Client: My target is the UPF0212 protein Mpal_1084 from Methanosphaerula palustris. The site spans a helical face and neighbouring strands and loops, and my binder is an antibody Fv.

Target: MPDYMVTLESAWIIKDVKTMDDAISIAIGEAGKRLNPAAKYVEIETGMMVCPLCNKALNCAVVVANTALVGLTLQMKVFRAESEEHAVRIAKSVIGKALRDVPLNVQDVQEL

Starting Fv: VH: QITLKESGPTLVKPTQTLTLTCTVSGFPLILLNVHWIRQPPGKALEWLGVINKSGLKYYNAAFMSRLTITKDNSKNQVVLTMNNMDPVDTATYYCARLPDLFHKEVYWGQGTLVTVSS VL: DIQMTQSPSSLSASVGDRVTITCKASQDVRIFLAWYQQKPGKAPKLLIYDAKKLQTGVPDRFSGSGYGTDFTFTISSLQPEDIATYFCQQVLDPRRTFGQGTKLEIK

Structure prediction before any mutation:
């Protein structure tokens, strides 16, 4: 049975921040705290956002009125899954349990 | 290009505290896990500790009572503090990005020799 | 902490010889083991990751194998430039423990 890499995108609302860097730091810290130690097979990366009006690429955060939307990409290695669909269900279950109330979408699934 | 560079004193007296700074260039520190490793002259590599991108820290059990690793993401700097230095702590100290479950790219600093003597 | 034990601690071989170094982990690390080459006065260079995968730019005379606790590093035909100390390192646990090293010399 193959191994898979499941990539999820996640959305984080960070209140009371003035800068993108602070918002990104808080989001990464909170994600790491919640995922540790149960999900050692999960990695956190910054996501890419695109402004829908001007099409400018944003790194992974935007700050408006001391509130930030931060996009984080979560990559999970799922070993010996029966299928891509099975790998996705495992990843959503493990990450969703750790990150209750964080919106998650599947971005990619790749057989390893 | 990610580069890491160690800086700090090269001579420390016994019982003093060593403070080394690792400056990261070419990539944001907030996205890196940074490790500290040392190597006494002619001896094996000794892993000291890591600070993860999330701020989580892990230390070698043999050193954890006198090690502290901190970082400042805005300065792209990671700081190693080691208390109560002894001549046996004489070594080349490295900061590095090491392989993990997801990344194979490895970057070592050039290393800095720290001598502990009277 | 996961202990990594290398064998042998040193070895001498002739150019063209097949060289084998072993590394044993005190706990199961699955495939998550790296091999490094370190030349005198230099930082270590990654040769092998995930037990058997060659890092970019590394000659194919270097190879690795193993799973779990027992790992092997091989140089199929030793070259003069391969004089170095070789280290294994487990990368599963955040505490990235190293083996004690194997010093390789040319006869």
């Amino acid at each position: 049975m193959p191994d898979y890499m499941v990539t999820l995108e996640s959305a984080w609302i960070i209140k009371d921040v003035k800068t993108m860097d602070d918002a990104i730091s808080i989001a990464i810290g909170e994600a790491g705290k919640r995922l540790n130690p149960a999900a050692k097979y999960v990695e956190i990366e910054t996501g890419m956002m695109v402004c829908p009006l001007c099409n400018k690429a944003l790194n992974c955060a935007v700050v408006v009125a001391n509130t930030a939307l931060v996009g984080l990409t979560l990559q999970m290695k799922v070993f010996r899954a029966e299928s891509e669909e099975h790998a996705v269900r495992i990843a959503k279950s493990v990450i969703g349990k750790a990150l209750r109330d964080v919106p998650l979408n599947v971005q990619d699934v790749q057989e390893l | 290009q990610i580069t890491l560079k160690e800086s700090g004193p090269t001579l420390v007296k016994p019982t003093q505290t060593l403070t080394l700074t690792c400056t990261v260039s070419g990539f944001p520190l907030i996205l890196l896990n940074v490790h500290w490793i040392r190597q006494p002259p002619g001896k094996a590599l000794e892993w000291l500790g890591v600070i993860n991108k999330s701020g989580l820290k892990y230390y070698n059990a043999a050193f954890m009572s006198r090690l502290t690793i901190t970082k400042d993401n805005s300065k792209n700097q990671v700081v190693l503090t080691m208390n109560n230095m002894d001549p046996v702590d004489t070594a080349t100290y490295y900061c590095a990005r090491l392989p993990d479950l997801f990344h194979k790219e490895v970057y070592w600093g050039q290393g800095t020799l720290v001598t502990v003597s009277s | 902490d996961i202990q990594m034990t290398q064998s042998p601690s040193s070895l001498s071989a002739s150019v063209g010889d097949r060289v084998t170094i072993t590394c044993k982990a005190s706990q199961d690390v699955r495939i998550f083991l790296a091999w490094y080459q370190q030349k005198p006065g230099k930082a270590p260079k990654l040769l092998i990751y995930d037990a058997k995968k060659l890092q970019t730019g590394v000659p194919d005379r270097f190879s690795g194998s193993g799973y779990g606790t027992d790992f092997t590093f091989t140089i199929s035909s030793l070259q003069p430039e391969d004089i170095a100390t070789y280290f294994c390192q487990q990368v599963l646990d955040p505490r990235r423990t190293f083996g004690q090293g194997t010093k390789l010399e040319i006869k």

Consultant: Every structure and binding effect here is inferred by computation rather than observed. Numbering is sequential along each chain; binder residues are marked heavy or light.

Client: Heavy L56 in CDR-H2 rests against target N36, while light R96 has no steady contact. Before I order heavy L56N with light R96P, is binding expected to suffer?

Consultant: No, the pair is predicted to be essentially neutral. Heavy N56 keeps that contact and hydrogen-bonds to the target G32 backbone, but some helix packing disappears elsewhere, perhaps offsetting it. The start remains our baseline.

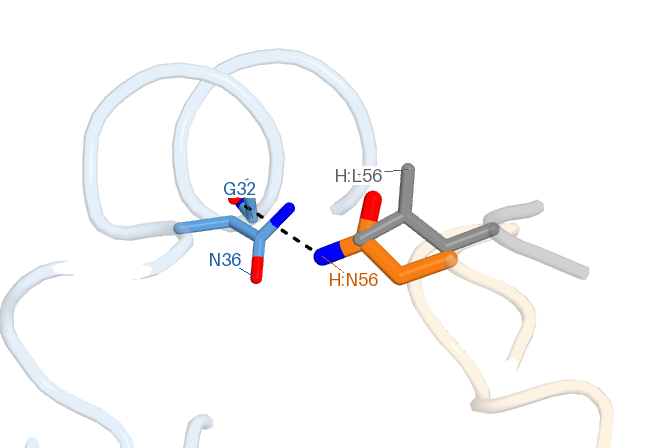
Heavy L56N beside target G32 and N36, with the old side chain gray, the new orange and the target blue. Here and below, any dashes link polar atoms that lie close in one sampled model; the discussion ignores those that don't recur across predictions.

Client: Heavy K53 touches target I28, salt-bridges to E43 and E45, and hydrogen-bonds to the I44 backbone. Heavy L101's backbone bonds to target K77. Is the candidate with heavy K53A, L56N and L101G a poorer binder?

Consultant: No, it is modelled as equivalent and isn't kept. Heavy A53 only grazes the target, but the pose shifts and heavy G101's backbone bonds to target E43, which may compensate.

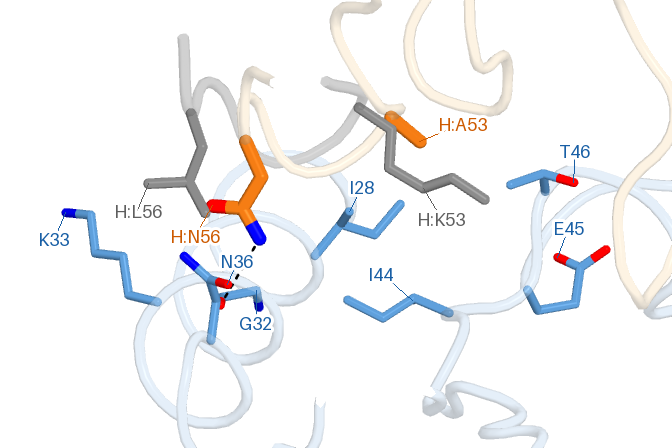
Heavy K53A and L56N with target I28, G32, N36 and E45.

Client: Heavy S54 lies against target I28. Is heavy S54T worth pursuing?

Consultant: No, predicted binding is far worse. No reliable pose emerges, so contacts can't explain it; the extra methyl may fit poorly in this background.

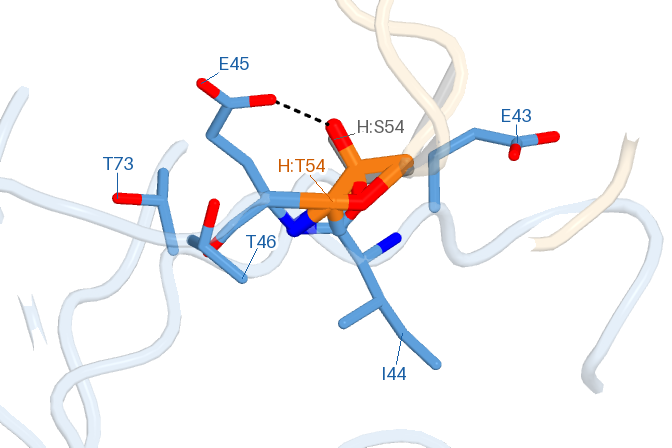
Heavy S54T near target E43, E45 and T73, with the old binder overlaid on the new pose.

Client: Do heavy K53A and L56N alone, changing those contacts with the target glutamates and N36, push affinity up or down?

Consultant: Sharply down in the predictions, with no dependable pose. Losing the lysine's bonds is the likely cost. Heavy L101G is all that separates this from the neutral triple mutant, so the glycine apparently cushions that loss.

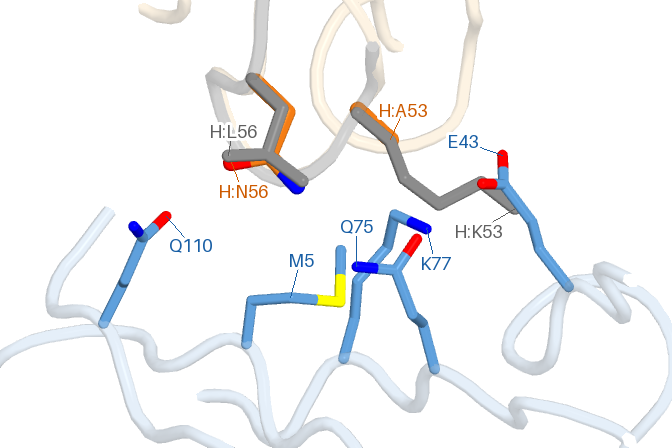
Heavy K53A and L56N near target E43, Q75 and K77, with the old binder overlaid on the new pose.

Client: Light R30 in CDR-L1 leans on target F79. In what direction, if any, would light R30M move binding?

Consultant: Upward, as computed, making this the baseline. Methionine touches the same residue, so contacts alone don't explain the gain. An uncharged, flexible chain may better suit an aromatic patch flanked by target K77 and R80.

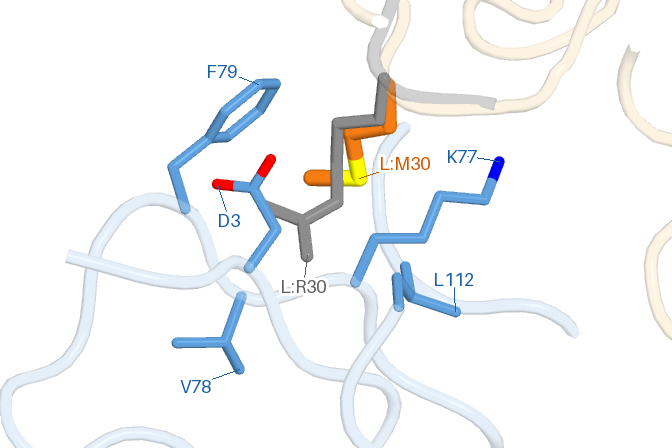
Light R30M with target D3, K77, F79 and L112, the old binder overlaid on the new pose.

Client: Heavy F102 in CDR-H3 now covers target E43 and Q75. Before heavy F102Q goes on the order sheet, does it hurt?

Consultant: Yes, predicted binding suffers badly, and the pose becomes uncertain. Glutamine probably can't replace the broad ring lying across those strands.

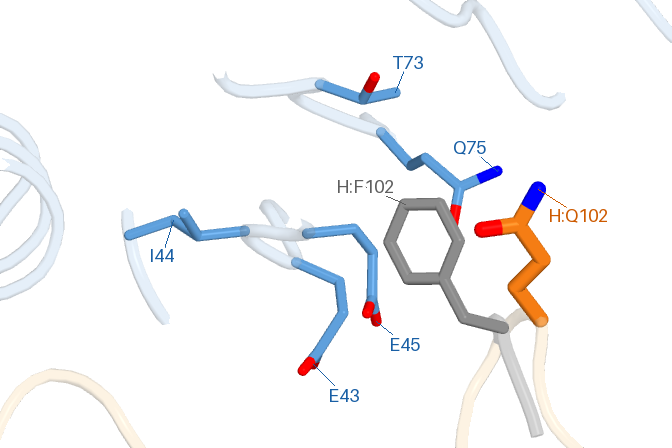
Heavy F102Q with target E43, E45, T73 and Q75.

Client: Heavy D100 sits near the like-charged target E43, and heavy L101 grazes target K77. Does heavy D100H with L101H make a poorer binder?

Consultant: Yes, a far poorer one is predicted, with no trustworthy pose. Two rings may crowd the loop, though neither mutation can be blamed individually.

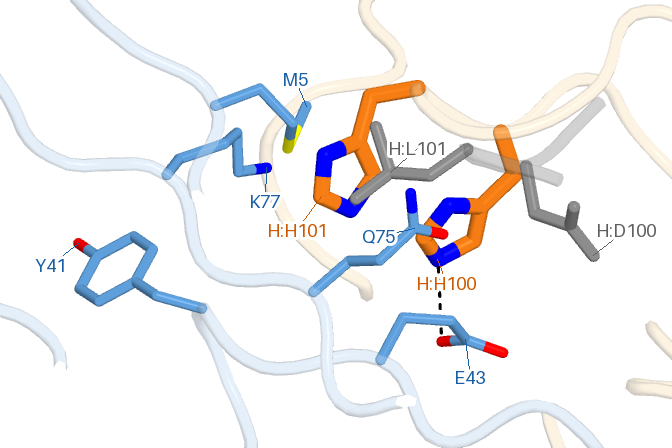
Heavy D100H and L101H with target Y41, E43 and K77.

Client: In this baseline, heavy K53 touches target I28 and bonds to the I44 backbone. Is heavy K53L worth pursuing?

Consultant: No, it is expected to bind worse. Leucine keeps the packing but cannot donate that hydrogen bond, which likely matters here.

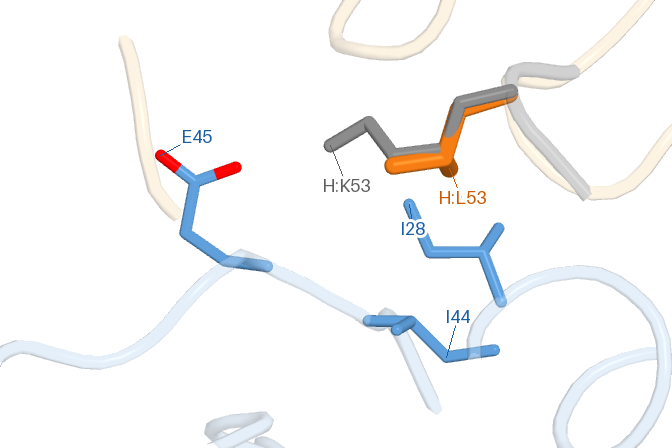
Heavy K53L with target I28, I44 and E45.

Client: Heavy I30 skims target D21, I24 and I28, and light M30 rests on target F79. I'd welcome your opinion on whether heavy I30F with light M30R raises or lowers affinity.

Consultant: Neither, the predictions suggest, so the baseline stands. Heavy F30 settles against target D21, I24 and S25. Light R30 keeps target F79 and salt-bridges to D3, but approaches the positive R80. Gains and costs may cancel.

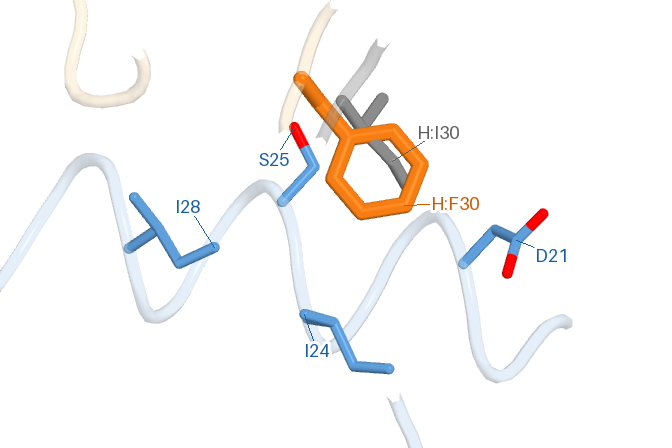
Heavy I30F with target D21, I24, S25 and I28.

Client: Light L92 in CDR-L3 only brushes target K40 and Y41, as heavy L101 does target K77. Which way would heavy L101G with light L92H move binding?

Consultant: Upward in the model, and both are carried forward. Heavy G101's backbone bonds to target E43. Light H92 nestles against target Y41, K77 and F79, hydrogen-bonding to K77 through both backbone and side chain. Either mutation could be responsible.

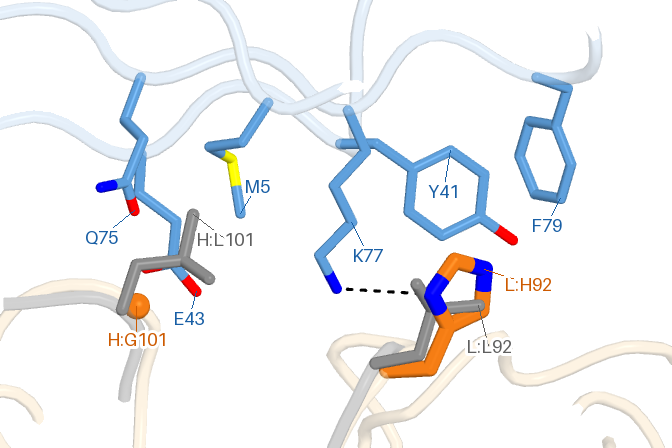
Light L92H and heavy L101G with target Y41, E43, K77 and F79.

Client: Heavy P28 has no steady contact, heavy D100 still neighbours target E43, and light V91 grazes target K77. Before I order heavy P28S and D100N with light V91T, do they hurt?

Consultant: No, they are predicted to help, and all join the baseline. Heavy N100 packs against target E43, while the other two add no contacts and heavy G101's bond disappears. Relief of charge repulsion is plausible, but no candidate isolates it.

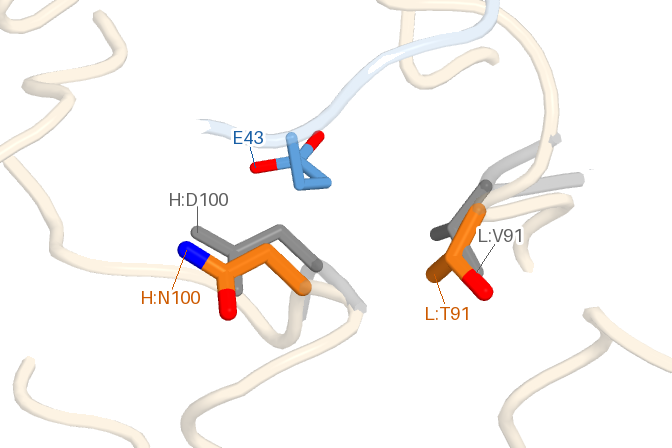
Heavy D100N and light V91T with target E43.

Client: Heavy S54 still touches target I28, and light H92 bonds to target K77. Is heavy S54T with light H92F a poorer binder?

Consultant: No, it is computed as equivalent, leaving the baseline unchanged. Heavy T54 meets target I28 and G32, so threonine seems tolerable in this setting. Light F92 loses the hydrogen bonds but lies against target Y41, K77 and F79, perhaps compensating through aromatic packing.

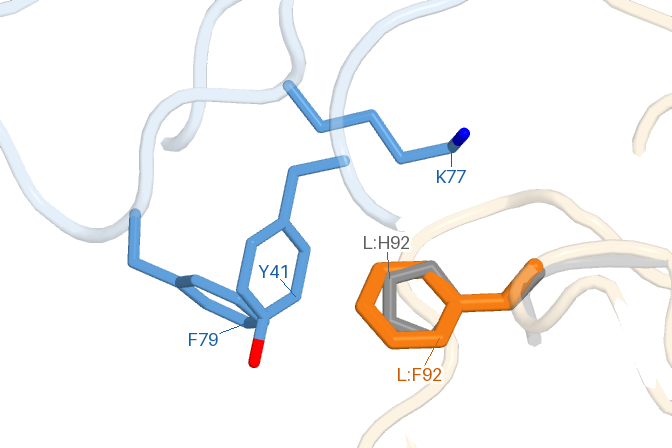
Light H92F with target Y41, K77 and F79.

Client: Heavy N33 grazes target E43. Light M30 now contacts target D3, K77, F79 and L112, and light I31 touches target L112. Is heavy N33H with light M30I and I31W worth pursuing?

Consultant: No, modelled binding is worse. The pose shifts, with heavy H33 bonding to target E43, and light W31 bonding to target D3 and covering K77 and F79. Light I30 retains only target F79. The new bonds may not repay the lost packing, though the mutations can't be separated.

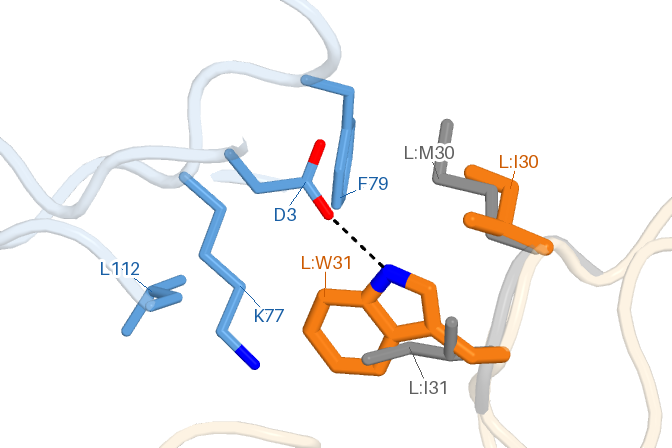
Light M30I and I31W with target D3, K77, F79 and L112, the old binder overlaid on the new pose.

Client: Light F32 sits against target M5, K77 and L112, and heavy S54 against target I28. Would heavy S54L with light F32Y push affinity up or down?

Consultant: Far down, by prediction. Both add bulk, but without a credible pose, crowding is only a guess.

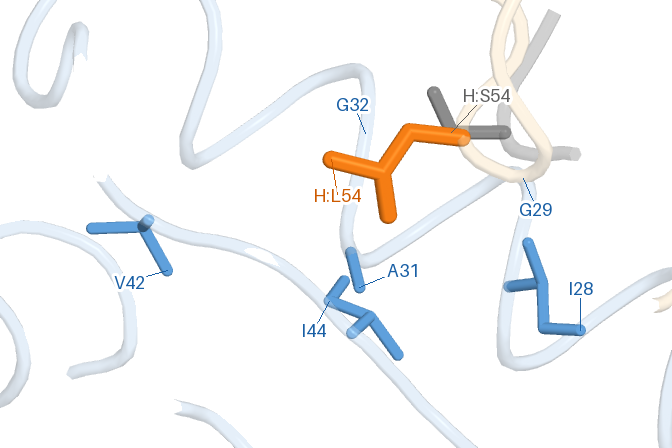
Heavy S54L with target I28, G32, V42 and I44.

Client: And in what direction would heavy S54L alone, at that target I28 contact, move binding?

Consultant: Steeply downward in the model, even without the tyrosine. Leucine reaches target I28, G32 and I44, while heavy L56 loses target G32 and N36. The larger side chain probably displaces its neighbour.

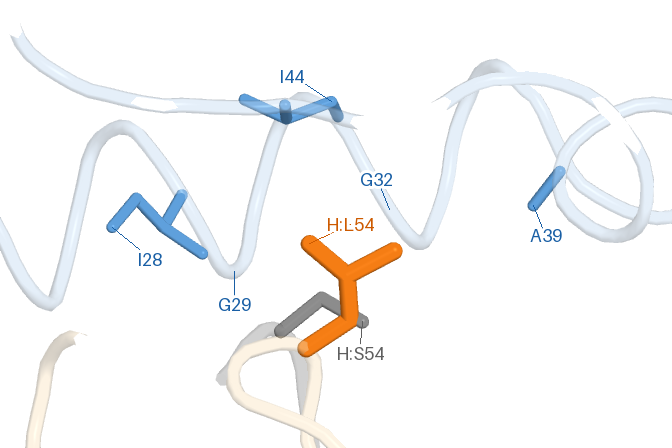
Heavy S54L with target I28, G32, A39 and I44.

Client: Which candidate comes out best overall?

Consultant: The one carrying heavy P28S, D100N and L101G with light R30M, V91T and L92H. It is predicted to bind far better than the start, with a confidently modelled interface.

Its sequence: VH: QITLKESGPTLVKPTQTLTLTCTVSGFSLILLNVHWIRQPPGKALEWLGVINKSGLKYYNAAFMSRLTITKDNSKNQVVLTMNNMDPVDTATYYCARLPNGFHKEVYWGQGTLVTVSS VL: DIQMTQSPSSLSASVGDRVTITCKASQDVMIFLAWYQQKPGKAPKLLIYDAKKLQTGVPDRFSGSGYGTDFTFTISSLQPEDIATYFCQQTHDPRRTFGQGTKLEIK

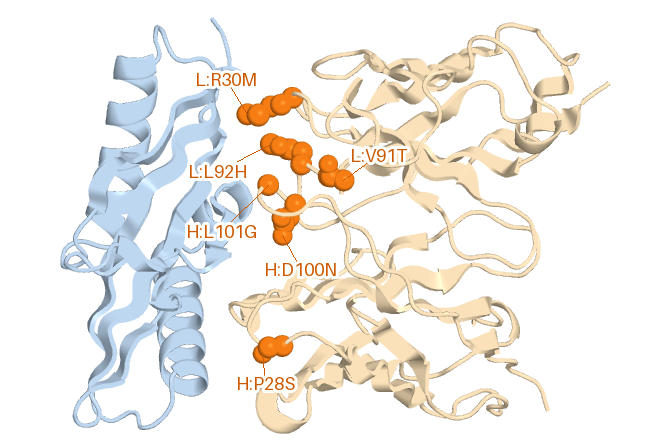
The final complex, target pale blue and binder pale orange, with side chains that differ from the start as orange spheres.

Client: So what does this target want from a binder?

Consultant: Along the target's helix and acidic strand, the predictions favor lysine at heavy 53 to reach target I44 and E45, a small serine at heavy 54 against target I28, and phenylalanine at heavy 102 across target E43 and Q75. Neutral heavy N100 and flexible heavy G101 are favored too, though each enters alongside other mutations.

Around target K77 and F79, they favor methionine at light 30 and a ring, histidine or phenylalanine, at light 92, with light F32 packing nearby.

They argue against leucine at heavy 54, glutamine at heavy 102 and paired histidines at heavy 100 and 101. Threonine at heavy 54 and removal of heavy K53 are risky, appearing tolerable only with certain accompanying mutations.